# Replacing side chains in a minibinder for a stress-response A/B barrel protein

The target was a bacterial stress-response A/B barrel domain-containing protein.

Target sequence: MNLYHCMIELKSDAKALAFAAAVEQWIAPFQAAGHIMSWRLMRRKLRLGSQGHADFLLEIEVQDMAMLEAAFHAAGQADDAHARQYQIMHGMIATIETGLYRDFPDPERRERIALI

Starting binder sequence: MDEQKVKEVMAEYIDPSDPEYAFAFKMFKKHRREAEDGGLTAREAAILILVDVNVFGPFEGEKEEFLRNQ

In silico complex, binder last:
């Protein structure tokens, strides 16, 4: 399992609920087509905390890198309506930092750890 | 990591004559060590960079400056 993890700050004039709706509109076709396994959007509960945290977390789960590639390919073939949904969402973002995470330990290694 | 394989994969998605291809390859070179430490294949690294550059855009400021100077 792989997680594409996004830390997002919105533009000063962007509305949080409008952003959530825009994200859902853009992502839903990918999930319906089986190009992602799941996604979630979270909002920072308090701004108290260490540096390096953002107002929003968007997390997109894919099974493997082949699925991530299929999602990327599909994004490049978007029709005009879907491309407009992307631009609405992306246009609200001031800054974004991204990372890719995998399970750790891997499922096979978890079984070995449990036997010890 | 085989740079030639990275170039070939990126060429499946971006015309090599497009300045955006050169930018994507620059971002790969900048982050190559991290991709190797993470155990990515050349294809996996190329795709991750393309997703970062073309979908979410964590490097948008660098991309705009690079393209302006082409």

All structures and binding effects described here were computed, and experiments would be needed to confirm them.

## Y13H, R43H and D52E

The design carrying Y13H, R43H and D52E underperformed the starting binder in silico. Originally, binder Tyr13 in helix 1 hydrogen-bonded to target Glu69, while Arg43 in helix 3 formed a salt bridge with the same carboxylate. Binder Asp52, also in helix 3, hydrogen-bonded to target Tyr4 and Thr98. Shorter, mostly neutral histidines may have served Glu69 less well, but the variant could not be placed reliably. The start remained the working design.

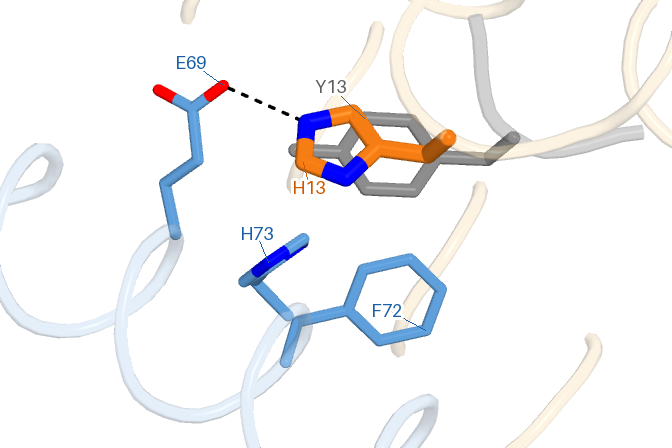
Y13H is shown near target Glu69, Phe72 and His73, with the old side chain gray, the new one orange and target residues blue. These views use one predicted model apiece and draw its polar contacts as dashes; the text goes by what most predictions agree on, which may be fewer bonds.

## I47G, D52N and P58E

With I47G, D52N and P58E, computed binding went down sharply. Binder Ile47 in helix 3 had rested against target Glu69, and Pro58 in the following loop against target Thr98. Glycine removed a side chain and may have loosened the helix. Without a dependable model of the new complex, however, the loss could not be assigned to any one replacement.

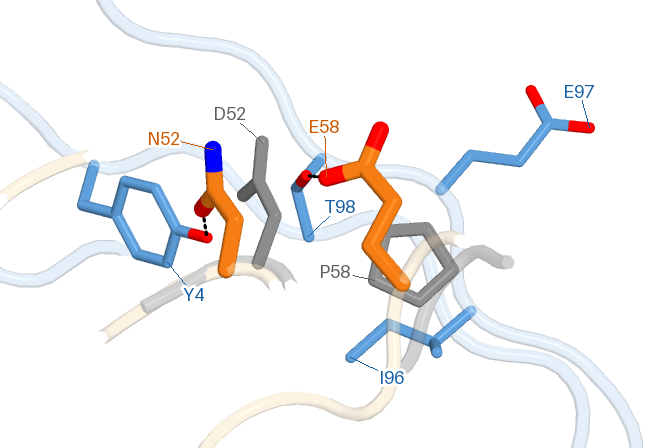
P58E and D52N are shown with target Tyr4, Ile96, Glu97 and Thr98.

## Y13R, L48Y and D52E

Combining Y13R, L48Y and D52E lowered computed binding. The ring of binder Tyr13 had lain against target Glu69, Phe72 and His73, while Leu48 in helix 3 touched target Tyr4 and Leu100. Arginine could in principle pair with Glu69, but it gave up the ring, and the other replacements required more room. The new contacts were uncertain.

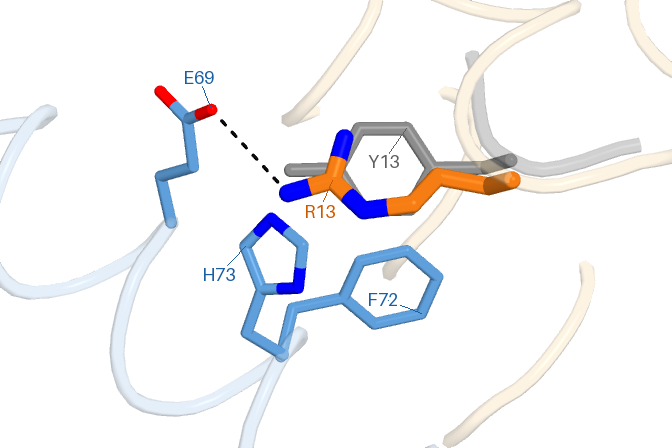
Y13R appears beside target Glu69, Phe72 and His73.

## R43H, I47K and L50V

The design with R43H, I47K and L50V greatly underperformed in silico, and its placement was unresolved. Histidine probably weakened the salt bridge to target Glu69, and valine may have fallen short of target Phe72, which binder Leu50 had reached from helix 3. Any attraction between the new lysine and Glu69 was apparently insufficient to compensate.

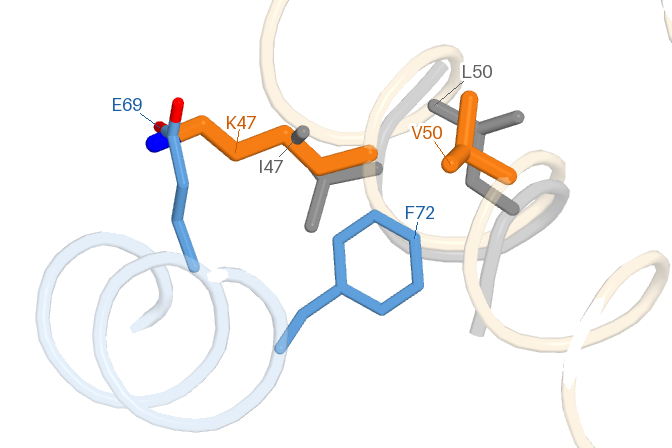
I47K and L50V are overlaid on the working design's pose near target Glu69 and Phe72.

## I47Y, L50V and V51E

Computed binding fell steeply after I47Y, L50V and V51E. Binder Val51 in helix 3 had nestled among target Tyr4, Leu68 and Phe72. Burying a carboxylate among such largely nonpolar groups is costly, which made glutamate a plausible cause, although no trustworthy structure emerged to support that inference.

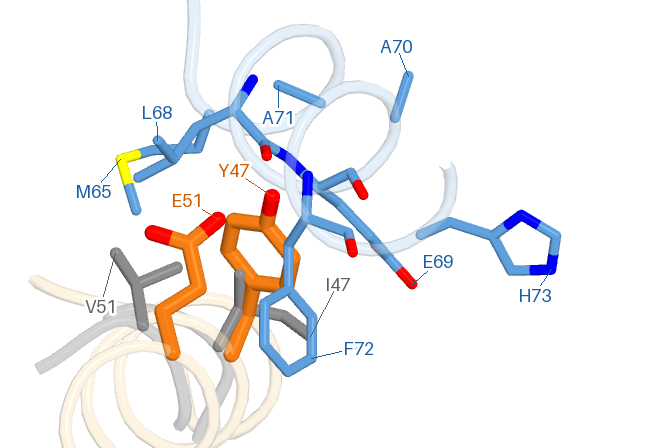
V51E and I47Y are superimposed on the working design's pose beside target Leu68, Glu69 and Phe72.

## Y13F, E44I and V55I

Replacements Y13F, E44I and V55I produced a large drop in computed binding. Phenylalanine lacked the hydroxyl that binder Tyr13 could offer target Glu69. In helix 3, binder Glu44 had touched target Met65, and Val55 had met target Trp26 and Phe72. Added hydrophobicity was evidently not enough, but the model was too uncertain to show why.

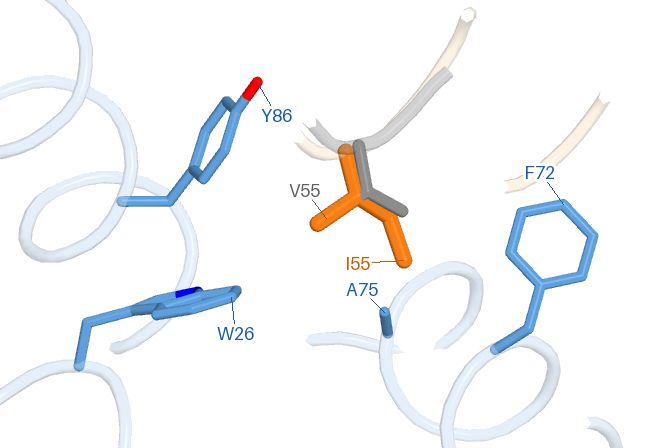
V55I is shown among target Trp26, Phe72, Ala75 and Tyr86.

## V51I, G57D and P58V

With V51I, G57D and P58V, computed binding was essentially unchanged. Binder Ile51 kept valine's neighbors, and Val58 still touched target Thr98. In the loop, Gly57 had only grazed target Ile96, whereas Asp57 hydrogen-bonded to target His90. Elsewhere, binder Ile47 gained contact with target Phe72, while binder Phe56 lost target Ile60. Gains and losses may have cancelled, and the replacements were not kept.

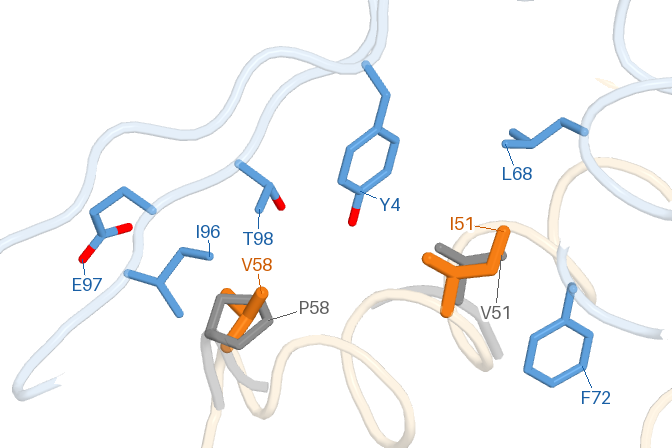
V51I and P58V appear with target Tyr4, Leu68, Phe72 and Thr98.

## N54F, V55M and G57Q

The design bearing N54F, V55M and G57Q far outperformed the start in silico and became the working design. At the end of helix 3, binder Phe54 met target Phe72 as asparagine had, but now offered an aromatic surface. Met55 retained valine's contacts with target Trp26 and Phe72 and its backbone hydrogen bond to Tyr86, while extending to Phe30 and Ala75. Binder Gln57 hydrogen-bonded to target Tyr86 and lay against His90, where glycine had offered no side chain. Fuller hydrophobic packing with a polar contact alongside probably explained the gain, though the individual contributions were not separated.

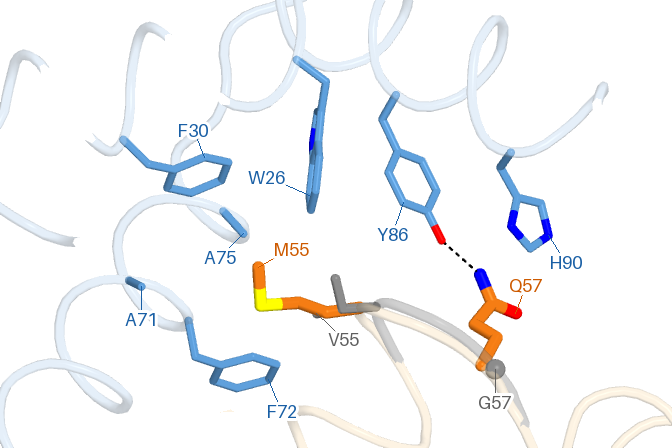
V55M and G57Q are shown with target Trp26, Phe30, Phe72, Ala75, Tyr86 and His90.

## E44R, I47Q and E60I

Introducing E44R, I47Q and E60I sent computed binding far below that of the new working design. There, binder Glu60 in helix 4 hydrogen-bonded to target His90, which an isoleucine side chain could not do. The other replacements reversed a charge beside target Met65 and put a polar group against Glu69. No reliable arrangement was found to distinguish these effects.

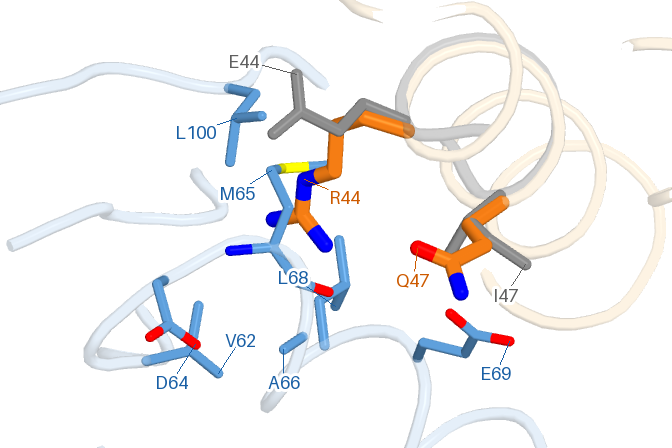
I47Q and E44R are laid over the working design's pose near target Met65, Leu68 and Glu69.

## I47L, V51L and F56M

The I47L, V51L and F56M design underperformed by a wide margin in silico. Binder Phe56, at the tip of helix 3, had occupied a pocket formed by target Tyr4, Cys6, Trp26, Ile60 and Ile96. All the replacements stayed hydrophobic, suggesting that shape mattered, perhaps especially the flat ring. Their own contacts could not be established.

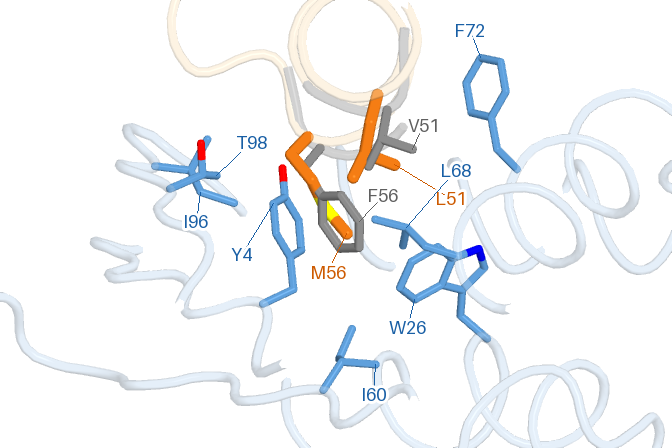
F56M and V51L appear among target Tyr4, Trp26, Ile60, Leu68, Phe72 and Ile96.

## Y13H, I47K and L50T

Computed binding dropped markedly with Y13H, I47K and L50T. The original binder residues had together covered target Glu69, Phe72 and His73. Smaller or more polar substitutes probably covered this helical face less effectively, although the variant's position on the target remained in doubt.

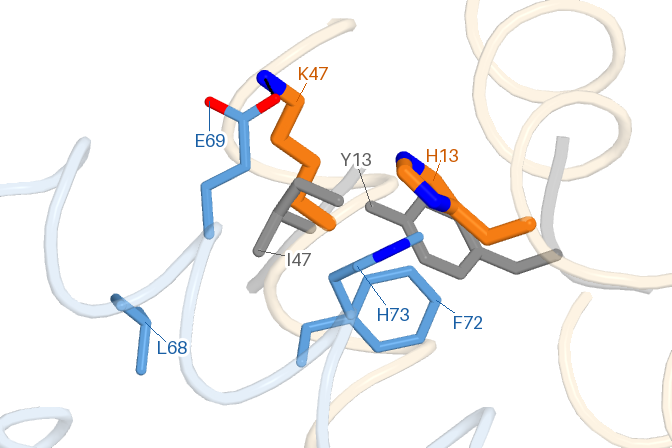
Y13H and I47K are shown beside target Leu68, Glu69, Phe72 and His73.

## K30R, Q57N and E60K

A design containing K30R, Q57N and E60K underperformed in silico. Binder position 30 in helix 2 made no persistent target contact with either side chain. Asn57, a methylene shorter than glutamine, lost the hydrogen bond to target Tyr86 and only brushed His90 and Ile96, suggesting that reach mattered. Binder Lys60 also gave up glutamate's bond to target His90, at an unknown cost, if any.

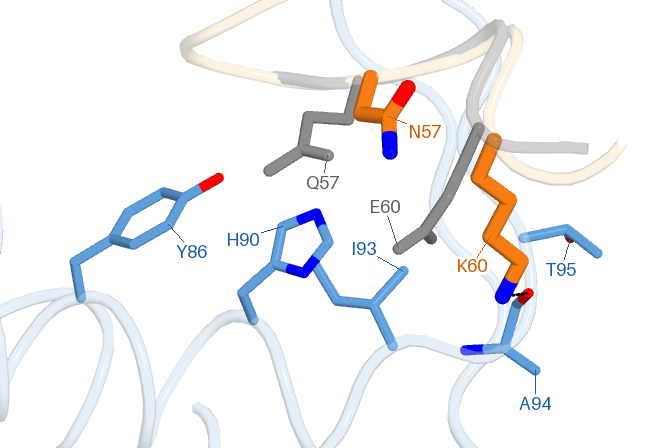
Q57N and E60K appear near target Tyr86, His90 and Ile93.

## L48I, D52A and F56V

After L48I, D52A and F56V, computed binding went down substantially. Binder Ile48 kept target Leu100 and added Met65, but Ala52 lost the hydrogen bonds to target Tyr4 and Thr98. Val56 touched only those same target residues, leaving most of phenylalanine's pocket. Binder Met55 also lost target Phe30, and Gln57 lost target Tyr86 and His90, so the changes seemed to unsettle neighboring contacts too.

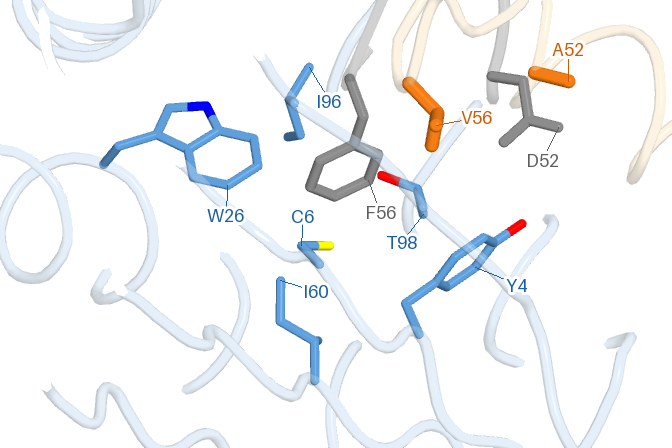
F56V and D52A are shown with target Tyr4, Cys6, Trp26, Ile60, Ile96 and Thr98.

## I47W, F56W and Q57G

Together, I47W, F56W and Q57G greatly reduced computed binding. Glycine removed the binder side chain that had engaged target Tyr86 and His90, while the tryptophans added bulk beside target Glu69 and at the Trp26 pocket. Crowding was possible, but the complex was too poorly defined to demonstrate it.

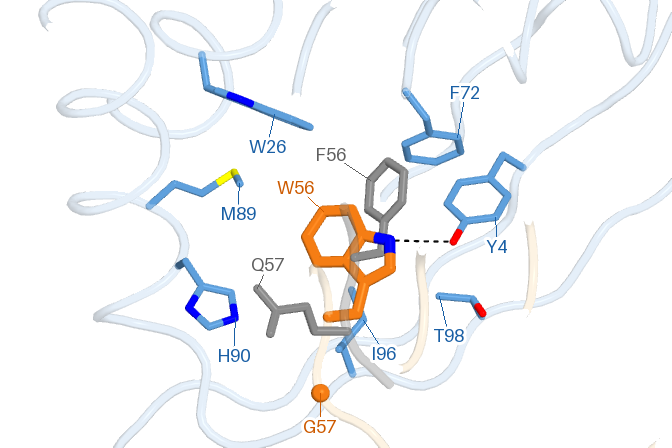
F56W and Q57G appear with target Tyr4, Trp26, Met89, His90 and Ile96.

## E44D, D52N and E60K

With E44D, D52N and E60K, computed binding went up, and all three joined the working design. Binder Asp44 still touched target Met65, and Asn52 preserved the hydrogen bonds to target Tyr4 and Thr98. Lys60 lost the bond to target His90, while the backbone of binder Phe54 gained one to target Tyr86.

A neutral amide may have been easier to bury than aspartate, though no replacement was isolated. Both D52N and E60K had appeared in designs that underperformed, illustrating how little a combined result can say about each part.

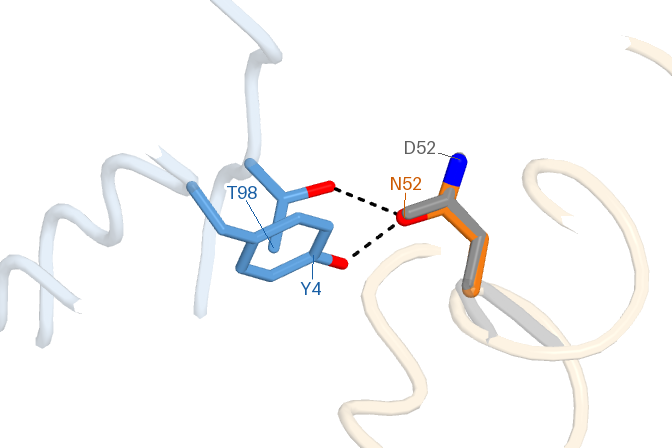
D52N is shown with target Tyr4 and Thr98.

## Y13I, D44G and F56W

Against the updated working design, Y13I, D44G and F56W underperformed severely in silico. Binder Ile13 kept target Phe72 and His73 but lost Glu69, and Gly44 scarcely reached target Met65. Trp56 added target Leu58 and Met89 to its pocket contacts and made a backbone hydrogen bond to His90. However, binder Met55 lost target Phe30 and Ala75, and Phe54 lost its bond to target Tyr86. The larger ring may have fitted at its neighbors' expense.

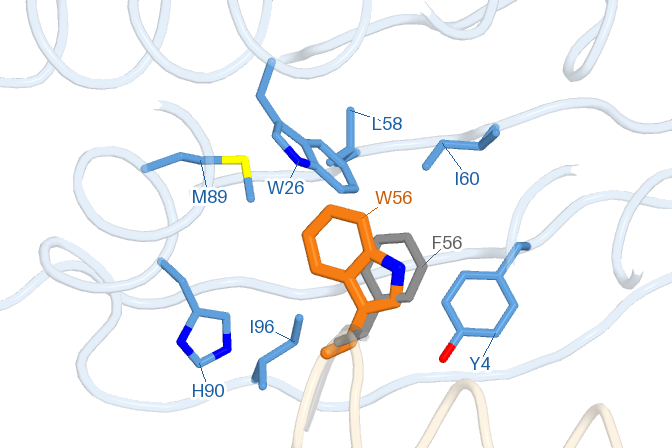
F56W appears among target Tyr4, Trp26, Leu58, Ile60, Met89, His90 and Ile96.

## D44N, I47N and P58L

Computed binding went far down with D44N, I47N and P58L. Binder Asn44 still met target Met65, and Asn47 stayed against target Glu69, adding a hydrogen bond to its backbone. Leu58 touched target Glu97 instead of Thr98, and binder Met55 lost target Ala75. These modest shifts did not readily explain so large a loss, though asparagine's low helix propensity may have contributed.

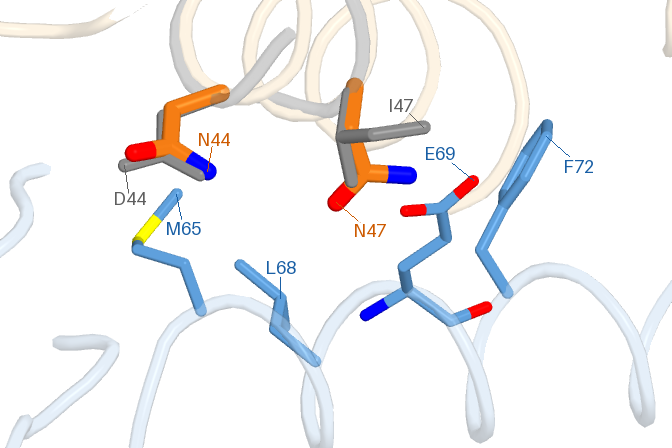
I47N and D44N are shown near target Met65, Leu68, Glu69 and Phe72.

## V51W, M55Y and P58S

The V51W, M55Y and P58S design underperformed heavily in silico. Binder Trp51 added target Trp26 and Ala71 and hydrogen-bonded to the Leu68 backbone. Tyr55 gained hydrogen bonds, including to the backbone of target Ala75 and Gly76, but lost Trp26 and Phe30. Binder Phe56 also lost target Trp26, and Ser58 only skimmed target Ile96 and Thr98. The new polar contacts apparently could not offset the disturbed hydrophobic packing.

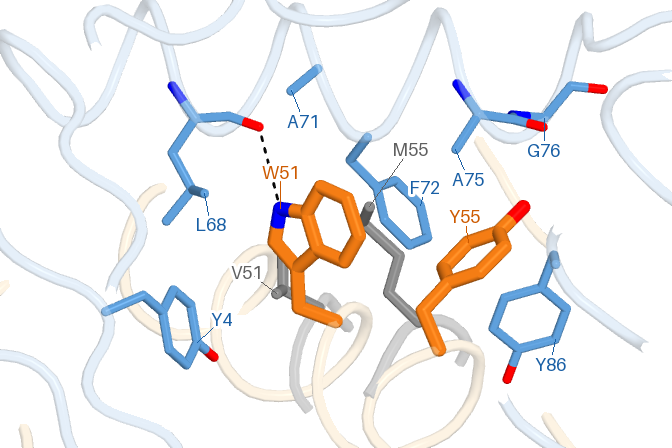
M55Y and V51W appear with target Leu68, Ala71, Phe72, Ala75, Gly76 and Tyr86.

## D44M, I47F and N52Y

Replacements D44M, I47F and N52Y brought computed binding down sharply. Each enlarged a binder side chain in helix 3, facing target Met65, Glu69, and Tyr4 with Thr98, respectively. Tyrosine was probably too long to reproduce asparagine's hydrogen bonds, but no dependable geometry was available to check this.

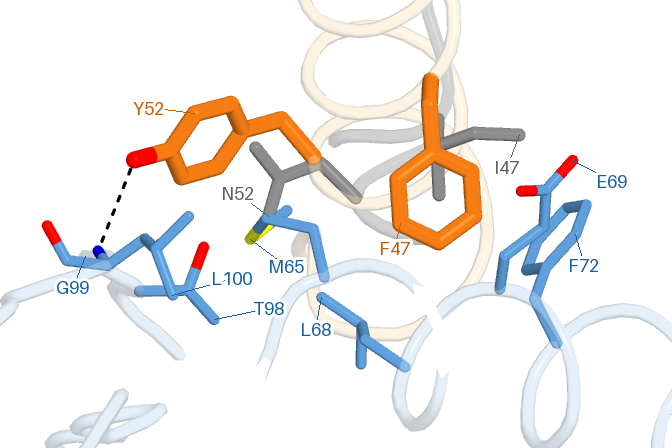
I47F and N52Y are shown with target Met65, Glu69, Phe72, Thr98 and Leu100.

## The resulting design

The best design carried E44D, D52N, N54F, V55M, G57Q and E60K. It far outperformed the start in silico, and its interface was predicted with confidence.

Final sequence: MDEQKVKEVMAEYIDPSDPEYAFAFKMFKKHRREAEDGGLTARDAAILILVNVFMFQPFKGEKEEFLRNQ

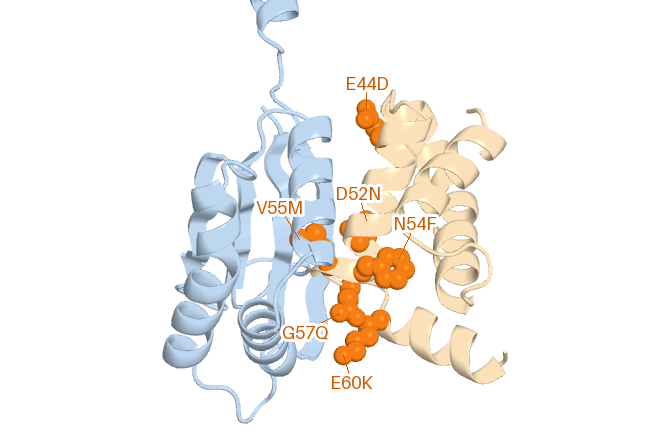
The whole final complex is shown with the target pale blue, the binder pale orange and side chains that differ from the start as orange spheres.

## What the predictions favored

The predictions favored a closely fitted hydrophobic cluster on binder helix 3. Phe56 filled the pocket around target Tyr4, Trp26 and Ile96, flexible Met55 reached target Phe30 and Ala75, and Leu50, Val51 and Phe54 gathered around target Phe72. A compact branched residue suited position 51, where isoleucine also appeared tolerable.

Around this cluster, the favored binder held target Glu69 with a hydrogen-bonding Tyr13, a positive Arg43 and an aliphatic Ile47. It offered a short polar side chain, Asn52, to target Tyr4 and Thr98, and a longer amide, Gln57, to target Tyr86 and His90. The hydrogen bond from binder position 60 was dispensable.

Because replacements always came in groups, the cautions remained inferences. The predictions argued against charge or great bulk at binder position 51, oversized or nonpolar side chains at 52, and replacing Tyr13, Ile47 or Phe56. Extra contacts did not raise computed binding when the packing of Met55 and Phe56 was disrupted along the way.